A minibinder against the flagellar biosynthesis protein FlgN

The binder covered an extended surface of FlgN from Bacillales, made up of hydrophobic helical faces, their polar margins and a loop-rich C-terminal tail. The starting design had 80 residues and lay mainly along this surface through the second of its two helices. All structures and outcomes below were computed, and remain plausible predictions without experimental verification.

Target sequence: MSVSSIIESLEKLIKLHKSFNHLAIRKTALLKANDTEAITALLIQEQKHMKAISQTDKDREVAVADFLRANGKAGQPASIHGVTELTGTVETEKLNQLKAELMEEVANLKERNTLNQQLIYQSLQFINVSLDMFRPRNQNLNYGNSVKKPAKSGITMFDSKA

Starting binder sequence: FPGKLREYLRRIREMEEELDRLAEEVERTGSEEARRAYDELYDEWVRVVREYLGELKEFVLEADDTLNEGFNKKIFKRKY

Predicted structure:
């Protein structure tokens, strides 16, 4: 119910978002490498991080609500600003520092996610172009000499996006 | 992990190897039977490649959709 519970939840959120940023950077490399097996495993880790972040944020909201109630402010929205109106200088500076650090990690994650979405979009464009090129149609053999050779490299997820 | 995608790639490679053998036979002998076999296998190869690309497309769309839903609901809309 104390300020320390709020600080602990913010510190955990920062740690989770830093870990998620590392996953997002790995995702960029895996998308470029067309490693569908590693991407599948990474998506599971992303879902675990989102669940942990959601729970930890609920814990933060509860800790804030409990603090506000204990200080005669029950029913106010659970904001860090509302908490800092009731704390001393040292605690206010710590809370504002943690909020700023968390928002920086969220901004980094948003930037990396945008890059990853662009890579995925490029993969989809390549797939659609490839589907247009491989239409089901009987190709005549060249009546004068050689047969048409098929594409040799297997098409993989992201193989030609680099 | 998507074993289905790996099986598609195995099938595609096997078909490509046989297409190469048939192409060599047609070029060497002019065999009408080999030419017909090549045409039939080529059509099948195209169909299987398109099936693979379709499955790959669904995998990529699912991967993107899961992440975007989580980000929009849980991270980017949060107020502190």
């Amino acid at each position: 119910m104390s300020v320390s519970s709020i600080i602990e939840s913010l510190e955990k959120l920062i740690k989770l978002h830093k870990s998620f940023n590392h996953l997002a950077i790995r995702k960029t490399a895996l998308l470029k490498a067309n490693d569908t097996e590693a991407i599948t495993a990474l998506l599971i880790q992303e879902q675990k991080h989102m669940k942990a972040i959601s729970q930890t944020d609920k814990d933060r909201e509860v800790a804030v609500a409990d603090f506000l109630r204990a200080n005669g402010k029950a029913g106010q929205p659970a904001s860090i600003h509302g908490v800092t109106e009731l704390t001393g200088t040292v605690e206010t500076e710590k809370l504002n520092q943690l909020k700023a650090e968390l928002m920086e990690e969220v901004a980094n994650l948003k930037e990396r996610n945008t890059l990853n979405q662009q890579l995925i979009y490029q993969s989809l464009q390549f797939i659609n172009v490839s589907l247009d090129m491989f239409r089901p149609r009987n190709q005549n053999l060249n009546y004068g000499n050689s047969v048409k050779k098929p594409a040799k490299s297997g098409i993989t997820m992201f193989d030609s996006k680099a | 992990f998507p074993g289905k995608l790996r099986e598609y790639l195995r099938r595609i490679r096997e078909m490509e190897e046989e297409l190469d053998r048939l192409a060599e036979e047609v070029e060497r002998t002019g065999s009408e039977e080999a030419r017909r076999a090549y045409d039939e296998l080529y059509d099948e190869w195209v169909r299987v490649v398109r099936e693979y690309l379709g499955e790959l497309k669904e995998f990529v769309l699912e991967a993107d959709d899961t992440l975007n839903e989580g980000f929009n609901k849980k991270i980017f809309k949060r107020k502190y």

Every replacement was made in the binder, and each variant was compared with its parent, the best design up to that point.

1. The p.Ala63Leu variant came out ahead in the prediction and became the parent. Alanine, in the second helix, had reached only target Leu43, whereas leucine also contacted Ile39 and Ile120. The larger side chain probably filled a hydrophobic space between the target's helices.

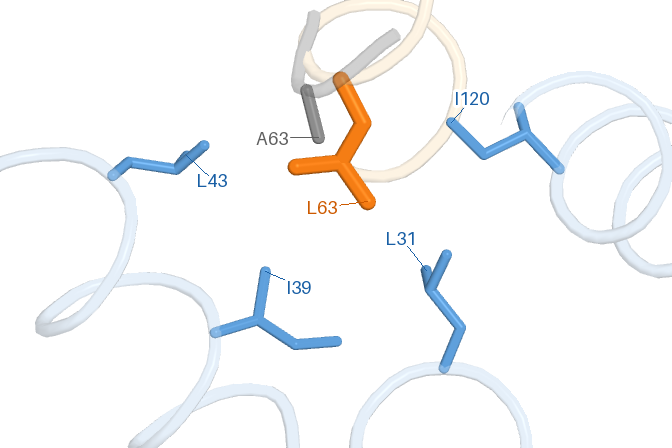
Binder p.Ala63Leu beside target Leu31, Ile39, Leu43 and Ile120, with the old side chain gray, the new one orange and target residues blue. The close-ups each come from a single predicted structure, whose polar contacts are dashed; a bond that most other predictions lack is treated as absent in the text.

2. With p.Phe71Leu, predicted affinity fell, and the parent was retained. The ring had rested against target Phe20, Leu109 and Asn113; leucine exchanged Leu109 for Met50, and the binder shifted. This site appeared to suit a broad aromatic face better than a smaller, branched chain.

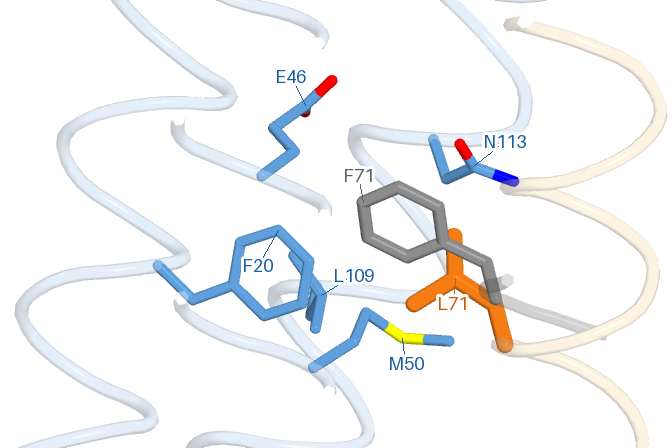
Binder p.Phe71Leu with target Phe20, Met50, Leu109 and Asn113.

3. The combination p.Val60Thr + p.Leu63Ala + p.Phe76Leu was predicted to diminish binding and was discarded. Thr60 hydrogen-bonded to target Thr40 but kept only Leu124 from valine's largely hydrophobic patch. Ala63 lost target Ile39 and Ile120, Leu76 lost Leu109 and Asn113, and the pose moved. Undoing the replacement from variant 1 probably contributed, although the three effects could not be separated.

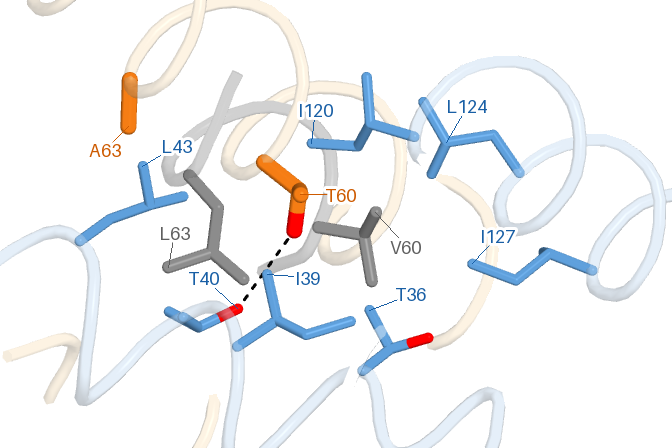
Binder p.Val60Thr + p.Leu63Ala among target Ile39, Thr40, Leu43, Ile120 and Leu124.

4. Predicted affinity was essentially unchanged by p.Asp64Ser, so the parent stood. Aspartate had hydrogen-bonded to target Gln117, while serine only grazed Ile120. That bond seemed to add little, perhaps because water could replace it.

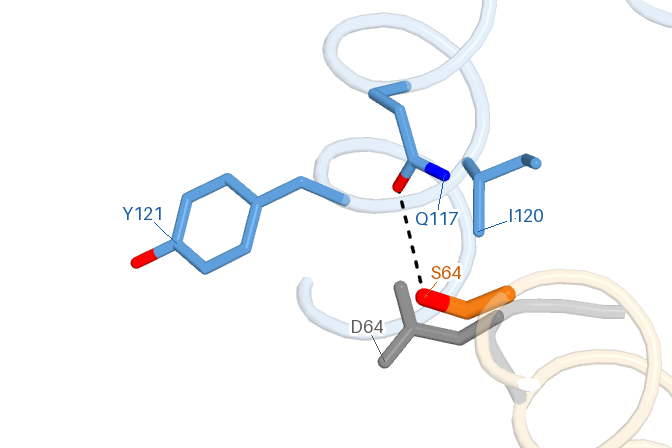
Binder p.Asp64Ser with target Gln117, Ile120 and Tyr121.

5. The p.Asp39Glu variant finished level with the parent in the prediction and was not kept. Lengthening the acidic side chain merely traded a marginal contact with target Val147 for one with Asn142, both in the tail.

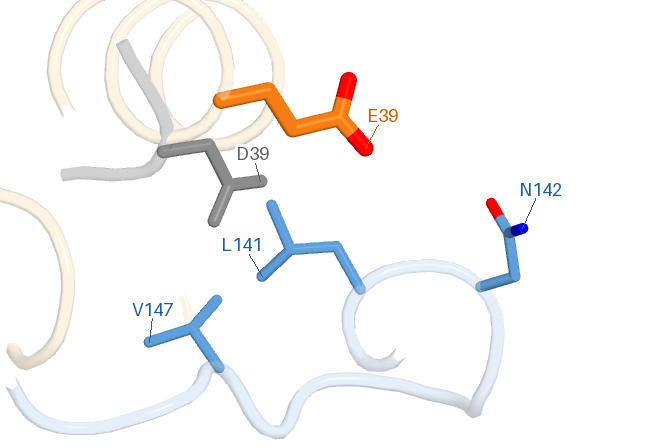
Binder p.Asp39Glu near target Leu141, Asn142 and Val147.

6. For p.Tyr42Gln, binding was predicted to stay about the same, and tyrosine was retained. Its ring had lain against target Arg137, whereas glutamine found no stable partner. Although aromatic rings often pair well with arginine, this pairing appeared dispensable.

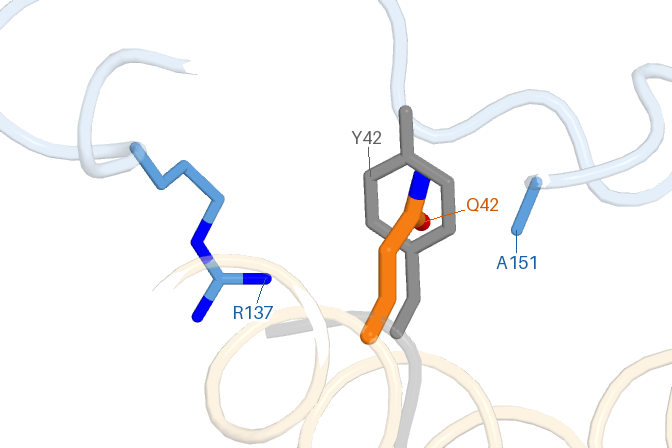
Binder p.Tyr42Gln with target Arg137 and Ala151.

7. The replacement p.Arg78Met made no clear difference to predicted affinity and was dropped. In the binder's C-terminal loop, arginine had formed a salt bridge with target Asp57 and a hydrogen bond with Ser54. Methionine lay against both and added Ile53, so nonpolar contact may have offset the lost polar bonds.

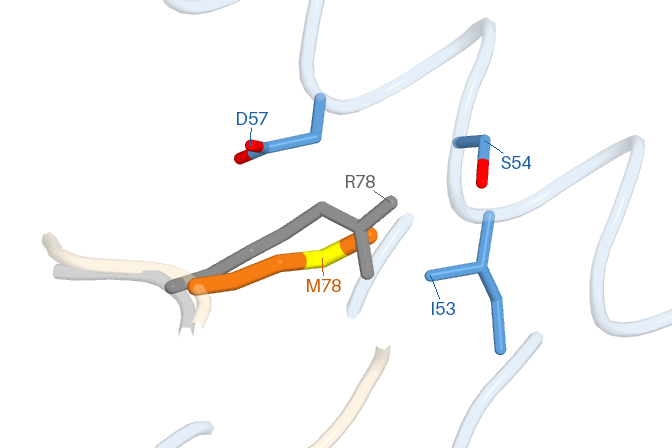
Binder p.Arg78Met with target Ile53, Ser54 and Asp57.

8. The p.Leu5Glu variant was predicted to bind more tightly and became the parent. Leucine, early in the first helix, had rested against target Thr36; glutamate preserved that contact and added a hydrogen bond to it. A side chain able to accept a hydrogen bond probably suited this polar spot better.

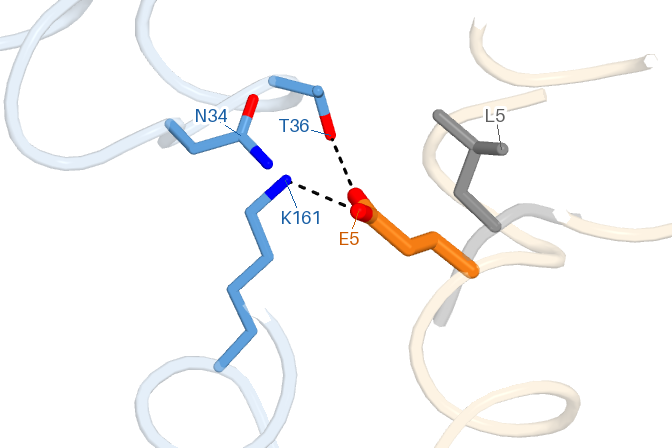
Binder p.Leu5Glu with target Asn34, Thr36 and Lys161.

9. Introducing p.Gly54Leu left predicted binding much as it was, and the parent stayed. Leucine reached target Leu131, where glycine had made no lasting contact. Binder Arg50 and Leu53 had covered that residue from the start, possibly leaving little to gain.

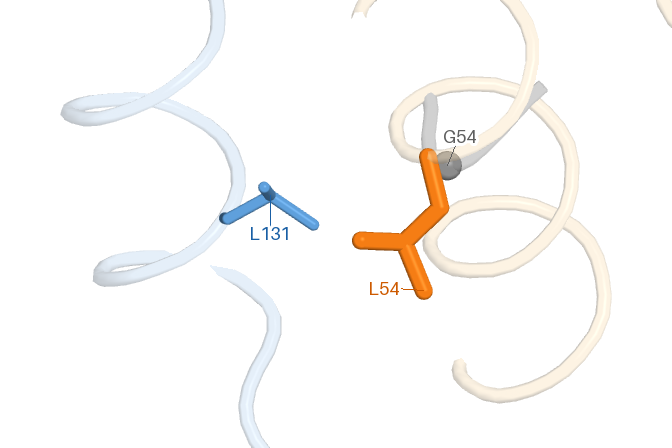
Binder p.Gly54Leu beside target Leu131.

10. The p.Tyr38Arg variant came out neither ahead nor behind in the prediction and was set aside. Tyrosine had pressed against target Val147, which arginine only brushed, suggesting that this part of the tail contributed little.

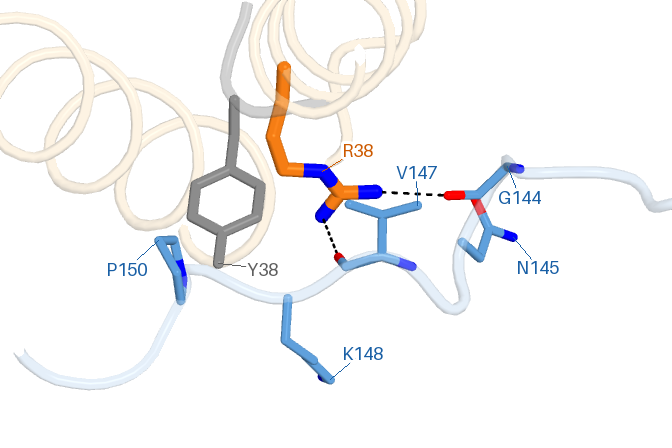
Binder p.Tyr38Arg near target Val147, Lys148 and Pro150.

11. Together, p.Glu16Leu + p.Arg35Met + p.Gly70Ala had no appreciable effect on predicted affinity, and none was carried forward. Position 16 exchanged a hydrogen bond to target Ser153 for nonpolar contact with Pro150 and Ile155. Met35 lost arginine's contact with target Tyr143 and its bond to the Gly144 backbone, while Ala70 settled against Met50. Gains and losses may have cancelled, or each may have been small.

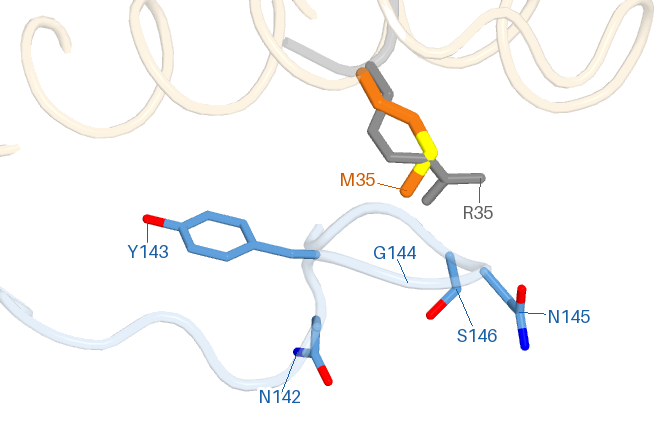
Binder p.Arg35Met near target Tyr143 and Gly144, with the old binder superimposed on the new pose.

12. With p.Asp43Asn, predicted affinity held steady, and the parent was kept. Aspartate had scarcely reached target Arg137, whereas asparagine hydrogen-bonded to its backbone. Such a bond to a loop may barely repay the cost of displacing water.

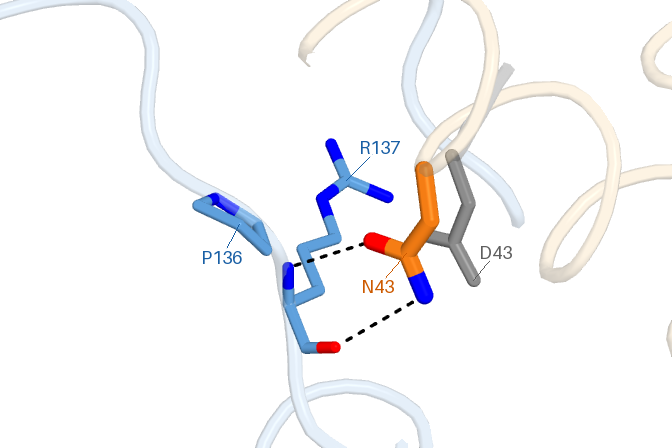
Binder p.Asp43Asn with target Pro136 and Arg137.

13. Tested on the parent carrying Glu5, p.Arg78Met again tied in the prediction and was not adopted. The salt bridge to target Asp57 gave way to contact with Ile53, Ser54 and Asp57, reinforcing the inference that a positive charge was optional here.

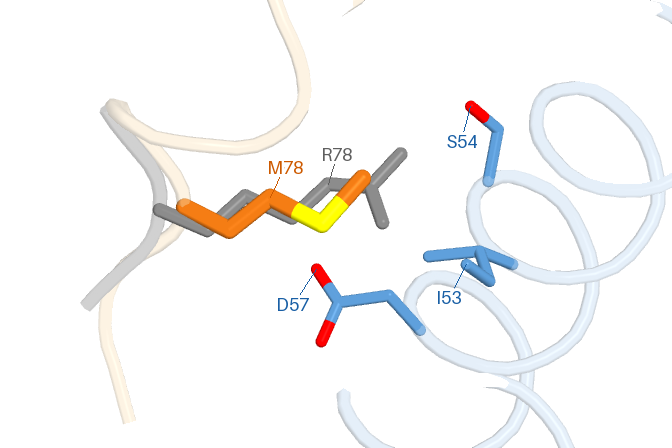
Binder p.Arg78Met alongside target Ile53, Ser54 and Asp57.

14. The p.Glu16Met variant was predicted to bind about as tightly as the parent, which remained in place. Methionine gave up the hydrogen bond to target Ser153 and leaned on Ile155. In line with variant 11, the position seemed to accept either polar or nonpolar contact with the tail.

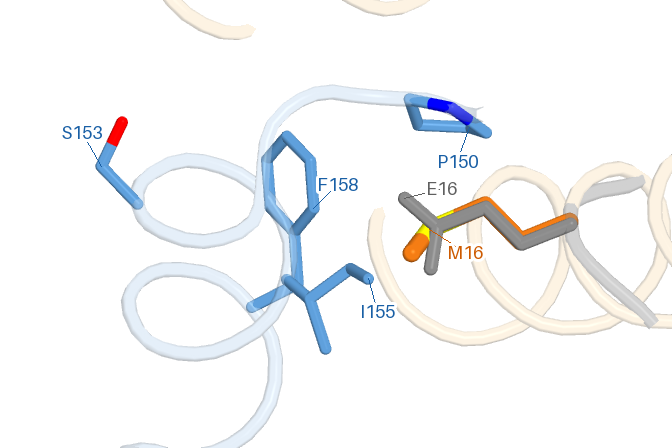
Binder p.Glu16Met with target Pro150, Ser153, Ile155 and Phe158.

15. Predicted affinity fell with p.Leu9Met + p.Leu67Phe + p.Tyr80Ser, and the set was discarded. Met9 only skimmed target Ile155, where leucine had lacked a stable contact, and Phe67 gave up Asn113 for a faint touch on Met50. The terminal tyrosine had lain against target Arg60 and Leu102 and made a backbone hydrogen bond with Lys99; serine offered just a hydrogen bond to Arg60. Losing the ring was a plausible cause, but it was not tested alone.

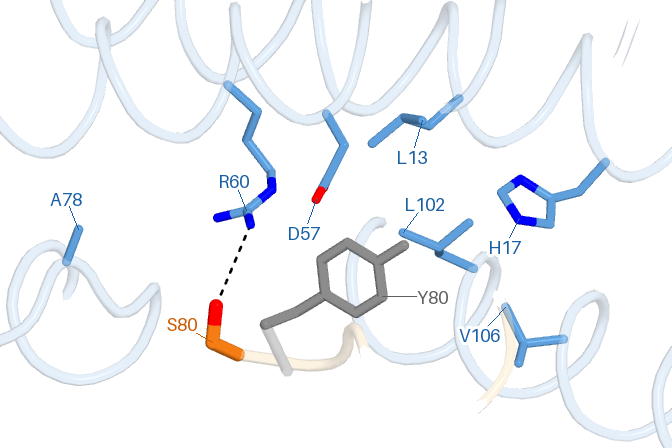
Binder p.Tyr80Ser with target Asp57, Arg60, Leu102 and Val106.

16. The prediction for p.Leu67Arg was roughly unchanged, and leucine stayed. It had contacted target Asn113, while arginine had no persistent partner. This tolerance suggested that lost contact at position 67 did not by itself explain variant 15.

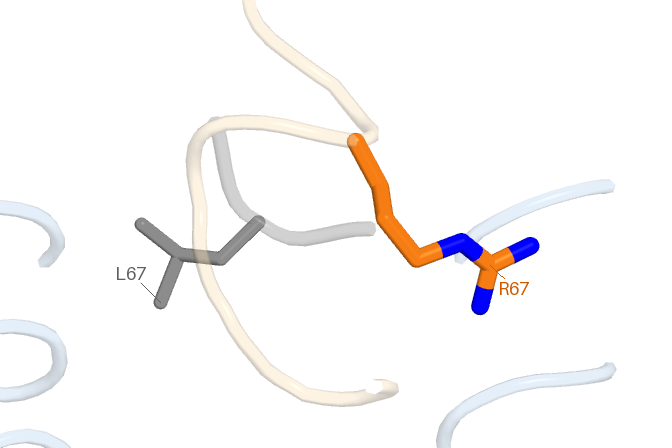
Binder p.Leu67Arg with the old binder superimposed on the new pose and no target residue near enough to be drawn.

17. The combination p.Val60Tyr + p.Thr66Glu + p.Phe76Ala was predicted to boost binding and was adopted. In this parent, Val60 had contacted only target Leu124; tyrosine spanned Ile120, Ser123, Leu124 and Ile127 and hydrogen-bonded to Asn34. Position 66 remained peripheral, brushing target Gln47 instead of Leu43. Ala76 surrendered phenylalanine's contacts with target Leu109 and Asn113 and only grazed Lys110. Elsewhere, binder Asp64 gained hydrogen bonds to target Gln117 and Tyr121. Tyr60 was the likeliest source of the gain, since its ring could cover a hydrophobic surface while its hydroxyl found a polar partner, but no variant isolated it.

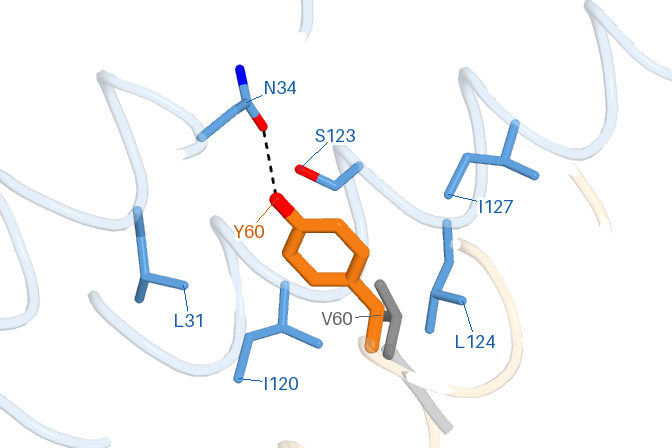
Binder p.Val60Tyr among target Asn34, Ile120, Ser123, Leu124 and Ile127.

Variant 17 was the best design overall. Carrying p.Leu5Glu + p.Val60Tyr + p.Ala63Leu + p.Thr66Glu + p.Phe76Ala, it came out far ahead of the start in the prediction, with a confidently modelled interface.

Final binder sequence: FPGKEREYLRRIREMEEELDRLAEEVERTGSEEARRAYDELYDEWVRVVREYLGELKEFYLELDDELNEGFNKKIAKRKY

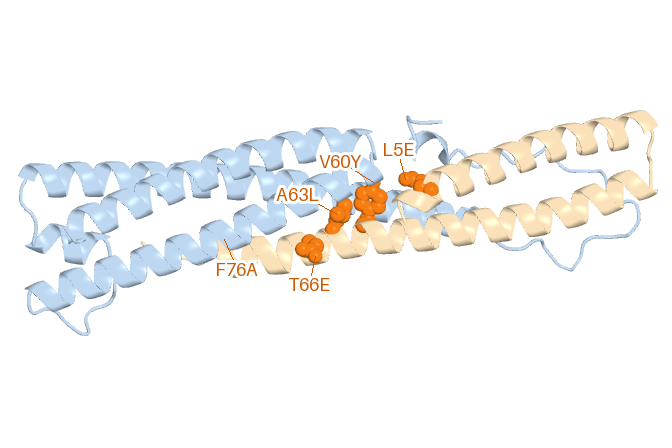
The whole final complex, with the target pale blue, the binder pale orange and side chains that differ from the start shown as orange spheres.

The predictions favored large hydrophobic side chains along the target's helical faces: leucine at binder position 63 against target Ile39, Leu43 and Ile120, and phenylalanine at 71 near Leu109 and Asn113. With less certainty, since the evidence came from combined replacements, they favored tyrosine at 60 over target Ile120 to Ile127, and at 80 beside Arg60 and Leu102. At binder position 5, they preferred glutamate, which bonded to target Thr36 and, in the final model, formed a salt bridge with Lys161. Binder Trp45, Arg50 and Leu53 covered target residues from Ile127 to Phe134 but were never varied.

The changes to avoid, on these predictions, were smaller side chains at binder positions 63 and 71, and possibly small polar ones at 60 and 80. The ring at 76 could be spared in the final combination. Replacements at 54, 64, 67 and 78, and those facing the target's tail at 16, 38, 39, 42 and 43, left predicted affinity about the same when made singly.